A nanobody against Replication factor A protein 3

The target, Replication factor A protein 3 from Diversisporales: MSDVINKATPRINSTLLSKYRNEVVRLIGRVKESSKNSAVLEASDKGQIRILLSPETILQANKIVEIIGRVRDDHSLQELNTTNFGEEFDLDLYENAVQVAQKYSKLFF

The starting nanobody, numbered sequentially along its chain: QVQLVESGGGLVQAGGSLRLSCAASGRTSSIILMGWFRQAQGKEREFVATIMAVDGGTYYTNSVKGRFTISRDDATNTVYLQMNSLKPEDTAIYYCAAVGPAPGSSPGSGDFADYWGQGTQVTVSS

Computed backbone of the complex, before any changes:
């Protein structure tokens, strides 16, 4: 479990979901809306992603969260772990981090 | 632009510890990551460790995992490399590096890093 979450978990944005279908990834985004079992996040590239939440996970609108999750066939993200970064987080800088990590994937995956 | 200044190198016996520091100054708000590379005499410069500015994520080359820890002090824009259980093969010049957009450049163009420090020597004696 920890190795899957910590070491080989690529940072992605919304356009990378198709590349990582059925893989565990990490994504940071702003919560746009949330309900009991699902949420919509705005990723660092401004794309929207549907999150399938664990029953115990509660997200608040406008918070920045990191989701570690499995990409589903319909490009939704099944949540495995959630970290709250509050409301002040530089998503534009994070998009640059996504791009660098993809370019130098052997260092970051 | 960004300037990087390393410190903390020196001579240490095998099994010992050192902590390297790298202070960043200038336009630091656009730094995507900072890290450490090393170059032993007669060898190519190799990656050691990096830390992402945005979320603190860390990455290490395999030969230093469990022995080296990279960390960052956001208030001072300083990155540290705590090196424990040092071995003679860790002997090298250690360079601080940063990736960040320079005017007219993309992130990570050319070599891995956009900015390099002058280096600090670490010598591990047996």
């Amino acid at each position: 479990m920890s190795d899957v979450i910590n070491k080989a978990t690529p940072r992605i944005n919304s356009t990378l979901l198709s590349k990582y279908r059925n893989e565990v990834v990490r994504l940071i985004g702003r919560v746009k809306e949330s309900s009991k079992n699902s949420a919509v996040l705005e990723a660092s590239d401004k794309g929207q992603i549907r999150i399938l939440l664990s029953p115990e996970t509660i997200l608040q609108a406008n918070k920045i969260v990191e989701i570690i999750g499995r990409v589903r066939d319909d490009h939704s993200l099944q949540e495995l772990n959630t970290t709250n970064f509050g409301e002040e987080f530089d998503l534009d800088l994070y998009e640059n981090a996504v791009q660098v990590a993809q370019k130098y994937s052997k260092l970051f995956f | 632009q960004v300037q990087l200044v390393e410190s903390g190198g020196g001579l240490v016996q095998a099994g010992g510890s050192l902590r390297l520091s790298c202070a960043a100054s200038g336009r630091t708000s656009s730094i995507i990551l900072m890290g450490w590379f090393r170059q032993a005499q007669g060898k190519e410069r190799e990656f050691v460790a990096t830390i992402m500015a945005v979320d603190g994520g860390t990455y290490y080359t395999n030969s230093v995992k469990g022995r080296f820890t990279i960390s960052r002090d956001d208030a001072t824009n300083t990155v540290y490399l705590q090196m424990n259980s040092l071995k003679p093969e860790d002997t090298a010049i250690y360079y601080c590096a940063a990736v960040g957009p320079a005017p007219g450049s993309s992130p990570g163009s050319g070599d891995f890093a956009d900015y390099w420090g002058q280096g600090t020597q670490v010598t591990v004696s047996s």

All structures and binding effects here come from computation rather than measurement.

What do the nanobody replacements L33F, D55N and D111G do to the starting design?

Prediction: The modelled interface deteriorates sharply, and the variant has no reliable pose. In the parent, meaning the best design so far, L33 in CDR1 rests against target F108, D55 in CDR2 forms a salt bridge with target R11, and D111 in CDR3 grazes target Y104. Losing the charge at 55 may matter, but the three effects cannot be separated.

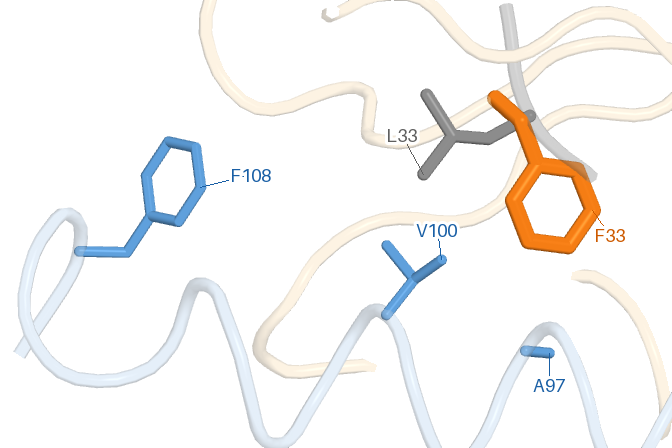
L33F is shown near target A97, V100 and F108, with the old side chain gray, the new one orange and target residues blue. Dashes in these pictures mark polar contacts in a single prediction; the text goes by what most predictions agree on, which may be fewer bonds.

How does the nanobody fare with V54I in CDR2 and P107Y and S109E in CDR3?

Prediction: The modelled interface deteriorates, leaving the pose uncertain. The parent's V54 nestles among target F89, L93 and Y94, while P107 meets target V100 and S109 brushes target K103. All three replacements add bulk, which may crowd the fit.

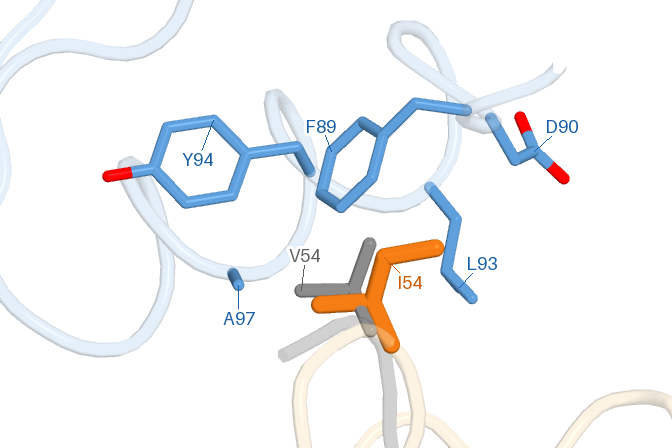
V54I is shown with target F89, L93 and Y94.

What follows from T50V and M52F in CDR2, together with V99I in CDR3?

Prediction: The modelled interface improves greatly, and this variant becomes the parent. The pose shifts. V50 keeps threonine's contact with target F108 without the polar hydroxyl. F52 retains target A97 and trades target F108 for R11. Where valine only grazed target V100, I99 lies against both V100 and Y104. Fuller nonpolar packing is a plausible reason, though no single replacement can take the credit.

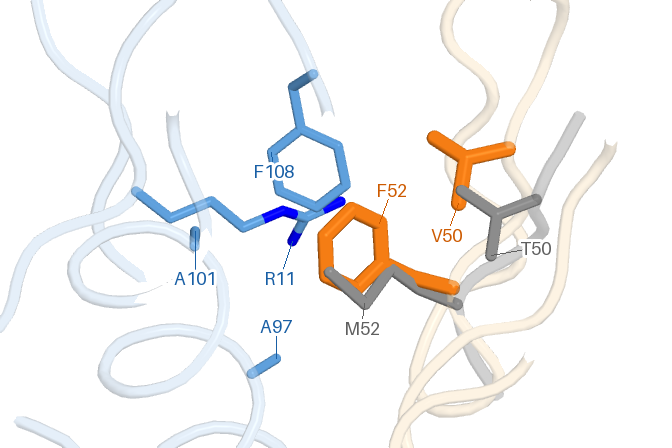
M52F and T50V are shown with target R11, A97 and F108.

What happens when this parent receives D55M, I99F and F112A?

Prediction: The modelled interface deteriorates severely, and no pose can be trusted. Methionine cannot form D55's salt bridge with target R11. Alanine removes the CDR3 ring that covered target N96, Q99, V100 and Y104, while phenylalanine adds bulk at nanobody position 99. Any of these could contribute.

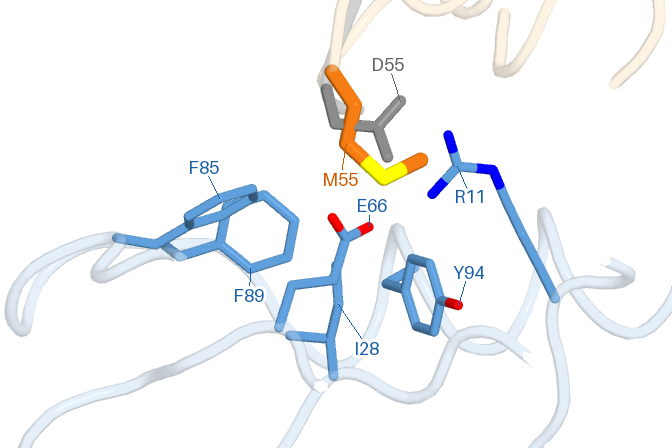
D55M is shown with target R11, E66 and F89.

How do F52N and D55N in CDR2 and G108K in CDR3 compare with the parent?

Prediction: A large deterioration of the modelled interface leaves the pose unresolved. The parent's F52 and D55 both engage target R11, one with a ring and one with a charge, and asparagine offers neither. Nanobody G108 had no stable contact to lose, so the CDR2 replacements are the likelier causes.

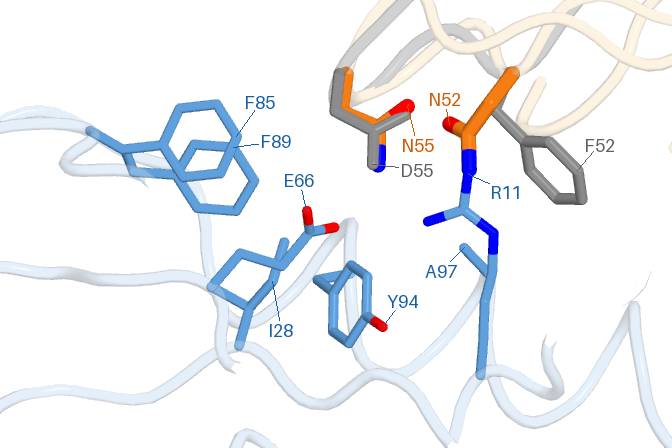
D55N and F52N are laid onto the parent's pose near target R11, E66 and A97.

What is the effect of G100A, A102S and A113E, all in CDR3?

Prediction: The modelled interface improves, and all three are carried forward. None of the new residues touches the target steadily, and position 113 loses its faint contact with target Y104. A few contacts elsewhere also vanish, so the contacts do not explain the gain.

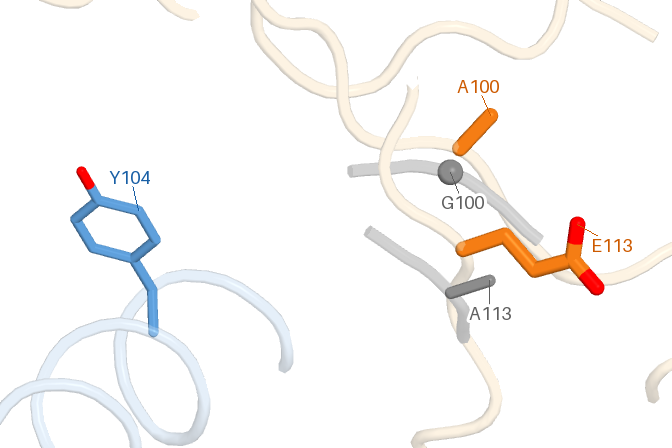
A113E and G100A are shown with target Y104.

Where do V54E, I99M and P101V take the nanobody?

Prediction: The modelled interface deteriorates heavily, with no dependable pose. Glutamate brings a charge to the spot where V54 met target F89, L93 and Y94, probably a costly place to bury one. The variant also swaps I99 for a more flexible chain and removes a proline that skimmed target N96.

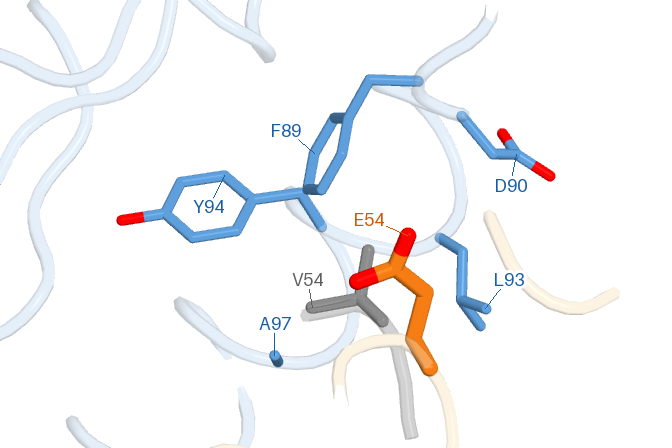
V54E is shown with target F89, L93 and Y94.

What comes of combining F52Q, I99F and F112V?

Prediction: The modelled interface deteriorates greatly, and the pose moves. Q52 keeps target R11 but loses A97. F99 extends beyond target V100 and Y104 to L107 and F108. The smaller V112 gives up target N96 and Q99, while gaining Y104 and a backbone hydrogen bond to K103. The added contacts apparently fail to make up for the original fit.

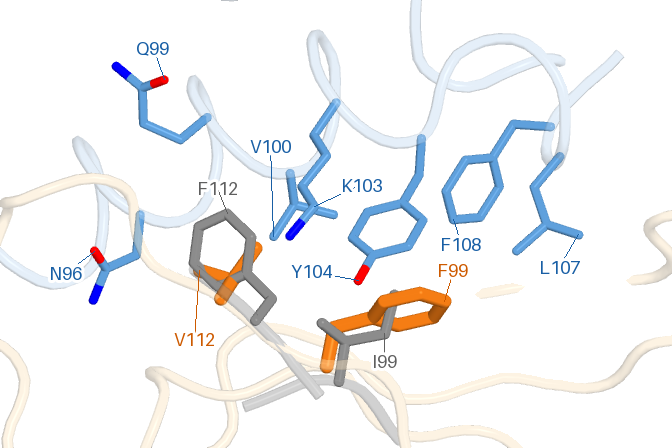
F112V and I99F are shown with target N96, V100, Y104 and F108.

Does S105G alone in CDR3 make a difference?

Prediction: The modelled interface is essentially unchanged, and the parent stays. Neither residue holds a contact with the target, so the serine side chain seems dispensable.

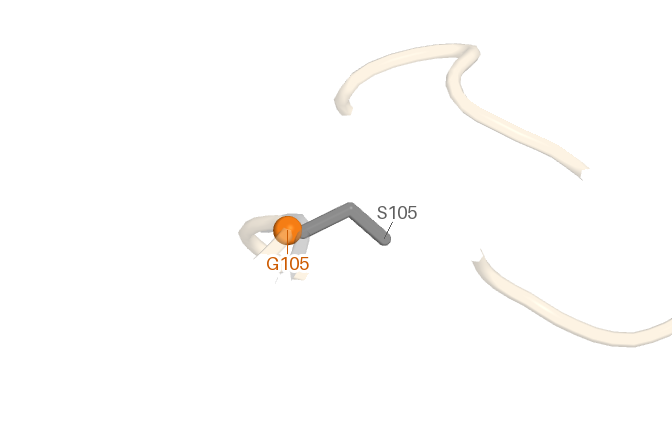
S105G is shown with no target residue close enough to draw.

How does a variant with I32L, Y59I and F112V behave?

Prediction: Here the modelled interface deteriorates steeply, and the pose is in doubt. In the parent, CDR1's I32 sits against target N96, A97 and V100, CDR2's Y59 hydrogen-bonds to target R11, and F112 covers target N96, Q99 and V100. The replacements remove a hydroxyl and two rings and reshape position 32, so the cause is unclear.

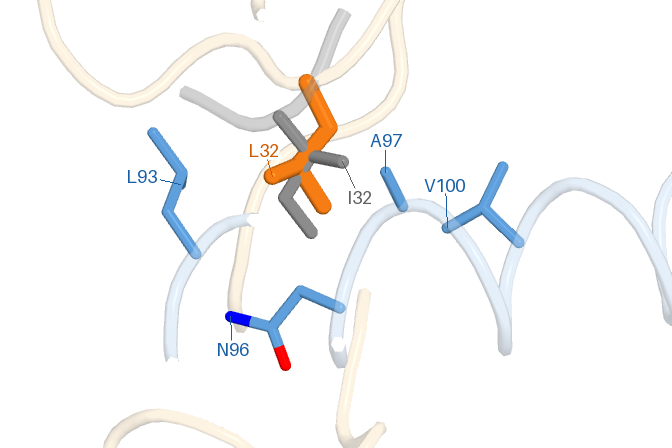
I32L is shown with target N96, A97 and V100.

What results from I31M, F52V and G110R, one in each CDR?

Prediction: The modelled interface deteriorates. M31, like isoleucine, only grazes target L93. R110 gains contact with target Q99 and a backbone hydrogen bond to K103. V52 keeps target R11 but loses A97, as glutamine did, suggesting that this position needs enough nonpolar bulk to reach A97.

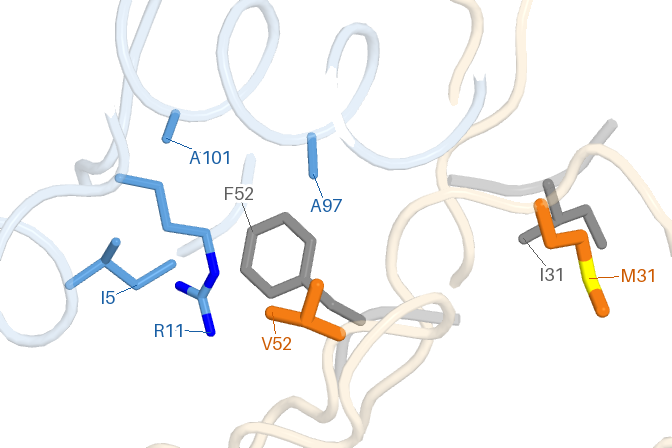
F52V and I31M are shown with target R11 and A97.

What do G57S in CDR2 and P101L and E113A in CDR3 bring?

Prediction: The modelled interface deteriorates drastically, and no convincing pose emerges. Nanobody G57 only brushed target R11, P101 only brushed target N96, and E113 had no lasting contact. These contacts explain little, although replacing glycine or proline can alter a loop's shape.

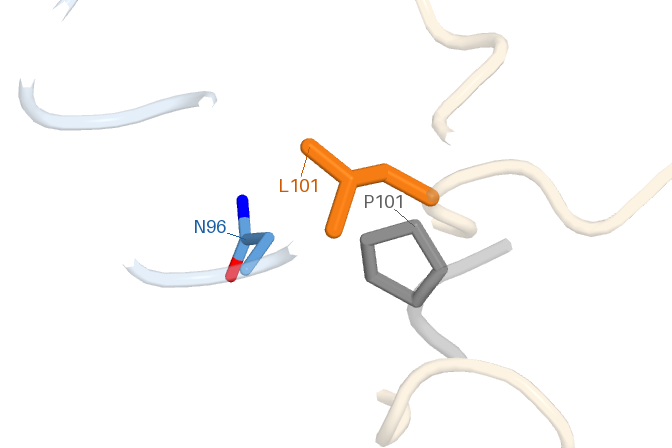
P101L is shown with target N96.

How does the nanobody respond to D55E, Y59W and G110M?

Prediction: With these, the modelled interface deteriorates markedly and the pose becomes unreliable. Glutamate keeps the charge but lengthens the side chain, and tryptophan lacks tyrosine's hydroxyl, so both polar links to target R11 may be disturbed. Methionine also adds bulk beside target K103.

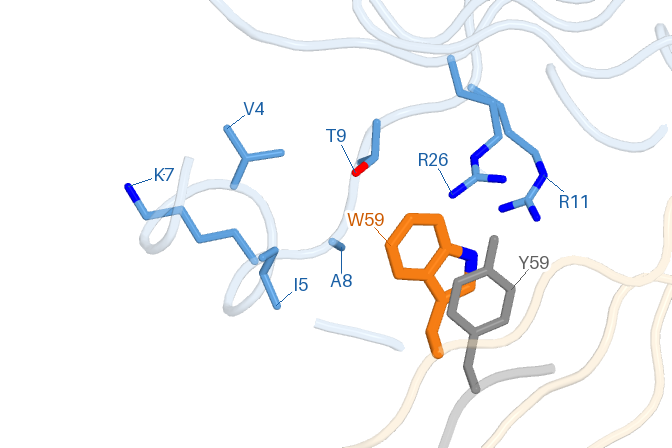
Y59W is shown with target V4, I5 and R11.

What does P101A do by itself?

Prediction: The modelled interface holds about level, and the parent is kept. Alanine skims target N96 just as proline did. Nanobody P107 gains contact with target D92, and G108 a backbone hydrogen bond to target N96, without clear benefit. The proline ring at 101 appears unnecessary.

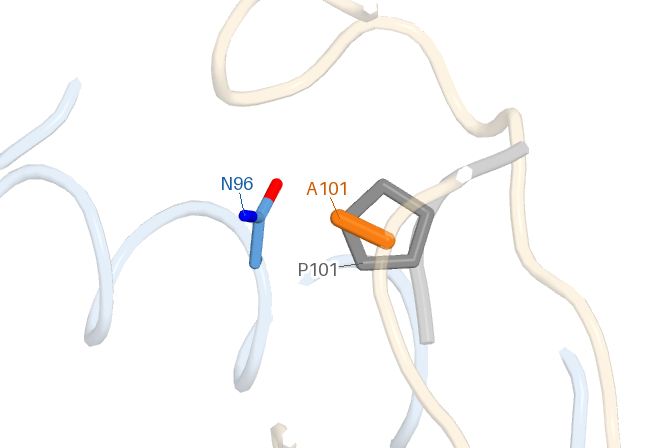
P101A is shown with target N96.

What about I31Y and I32Q in CDR1, combined with P101Y?

Prediction: The modelled interface deteriorates by a wide margin. Y101 gains packing and a hydrogen bond with target N96, but Y31 loses the light contact with target L93. Q32 keeps target N96 and V100 while losing A97. Polar glutamine may suit this largely nonpolar spot poorly.

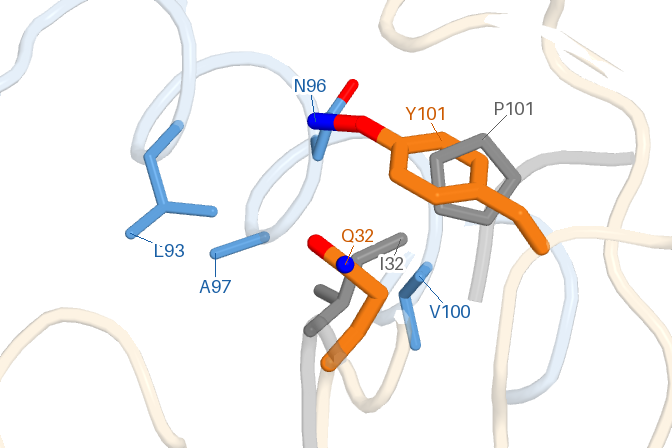
I32Q and P101Y are shown with target N96, A97 and V100.

How does the single CDR3 replacement D114L fare?

Prediction: The modelled interface improves, making this variant the parent. Aspartate had no steady partner, whereas leucine lies against target L107. Nanobody F112 also regains its packing and backbone hydrogen bond with target Y104, and framework F47 returns to target F108. Exchanging a charge for a nonpolar side chain probably extends the hydrophobic patch.

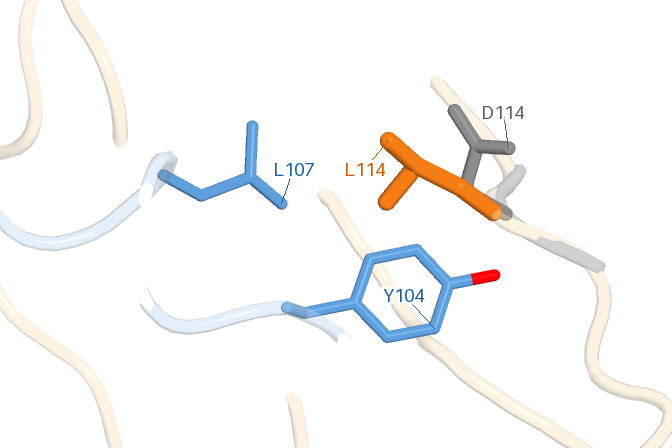
D114L is shown with target Y104 and L107.

What changes with I99L alone?

Prediction: The modelled interface deteriorates sharply. Leucine still meets target V100 and Y104, but nanobody L33 loses contact with target V100. Since the two side chains are isomers, shape is the likely issue. Isoleucine branches next to the backbone, unlike the leucine, methionine and phenylalanine in the variants that deteriorate.

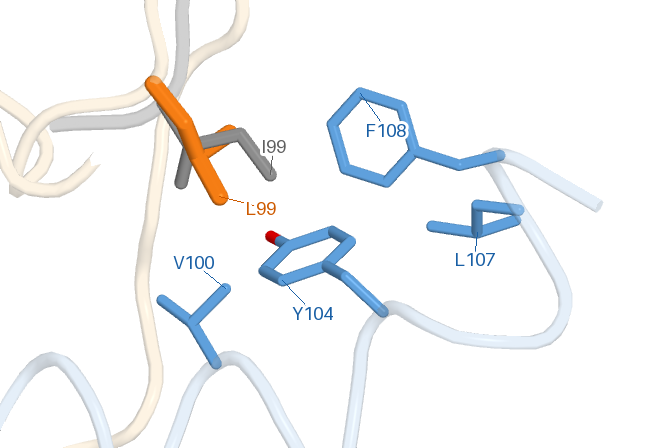
I99L is shown with target V100 and Y104.

How do I31V, A53V and G108R affect the nanobody?

Prediction: Little changes in the modelled interface, so the parent remains. V31 still grazes target L93, and V53 in CDR2 presses on it more fully than alanine did. R108 finds no stable partner, where glycine brushed target Q99. These positions seem tolerant, though opposing effects could cancel.

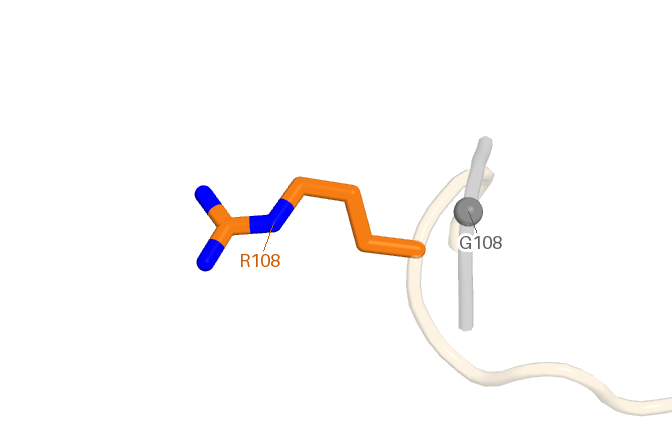
G108R is shown with no target residue close enough to draw.

What is the outcome of I31S, Y59T and E113R?

Prediction: The modelled interface deteriorates substantially. Positions 31 and 113 keep their faint contacts with target L93 and Y104, respectively. T59 still meets target V4 and I5 but loses the hydrogen bond to R11, probably because it is too short. The charge reversal at 113 may also contribute.

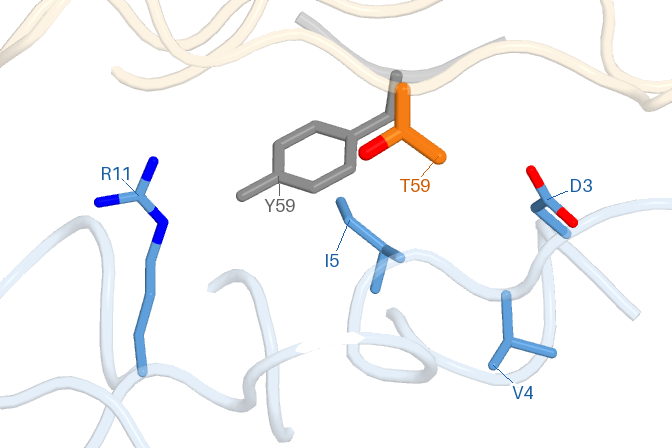
Y59T is shown with target V4, I5 and R11.

The best design overall carries T50V, M52F, V99I, G100A, A102S, A113E and D114L. Its modelled interface is confidently predicted and greatly improved over the start.

Its sequence is: QVQLVESGGGLVQAGGSLRLSCAASGRTSSIILMGWFRQAQGKEREFVAVIFAVDGGTYYTNSVKGRFTISRDDATNTVYLQMNSLKPEDTAIYYCAAIAPSPGSSPGSGDFELYWGQGTQVTVSS

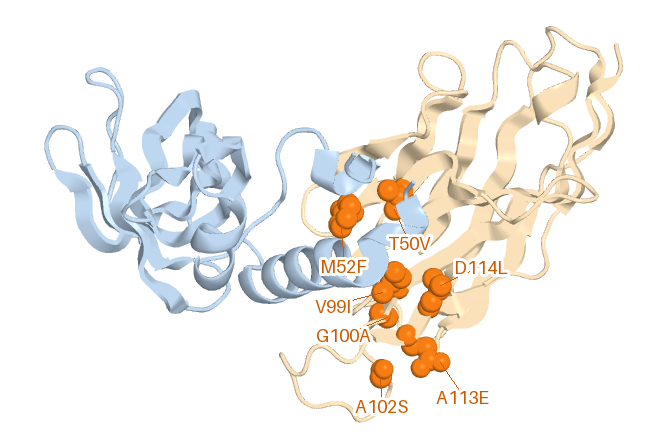
The final complex shows the target in pale blue and the nanobody in pale orange, with side chains that differ from the start as orange spheres.

For this target, the predictions favor closely fitted nonpolar side chains along the helical surface from L93 to F108. Nanobody V54 meets target F89, L93 and Y94, and I32 and F52 meet target A97. Nanobody L33, I99 and F112 gather around target V100, with I99 and F112 also reaching Y104. Nanobody F47 and V50 cover target F108, while F37 and L114 cover target L107. At target R11, the predictions favor an aspartate at nanobody position 55 for the salt bridge and a tyrosine at 59 for the hydrogen bond.

The clearest evidence is for isoleucine over leucine at 99 and leucine over aspartate at 114, each tested alone. Combined replacements suggest avoiding polar residues at 32 and 54, smaller side chains at 52 and 112, and changes to the partners of target R11. Nanobody positions 101 and 105 accept alanine and glycine, respectively, and extra contacts alone do not ensure better predicted binding.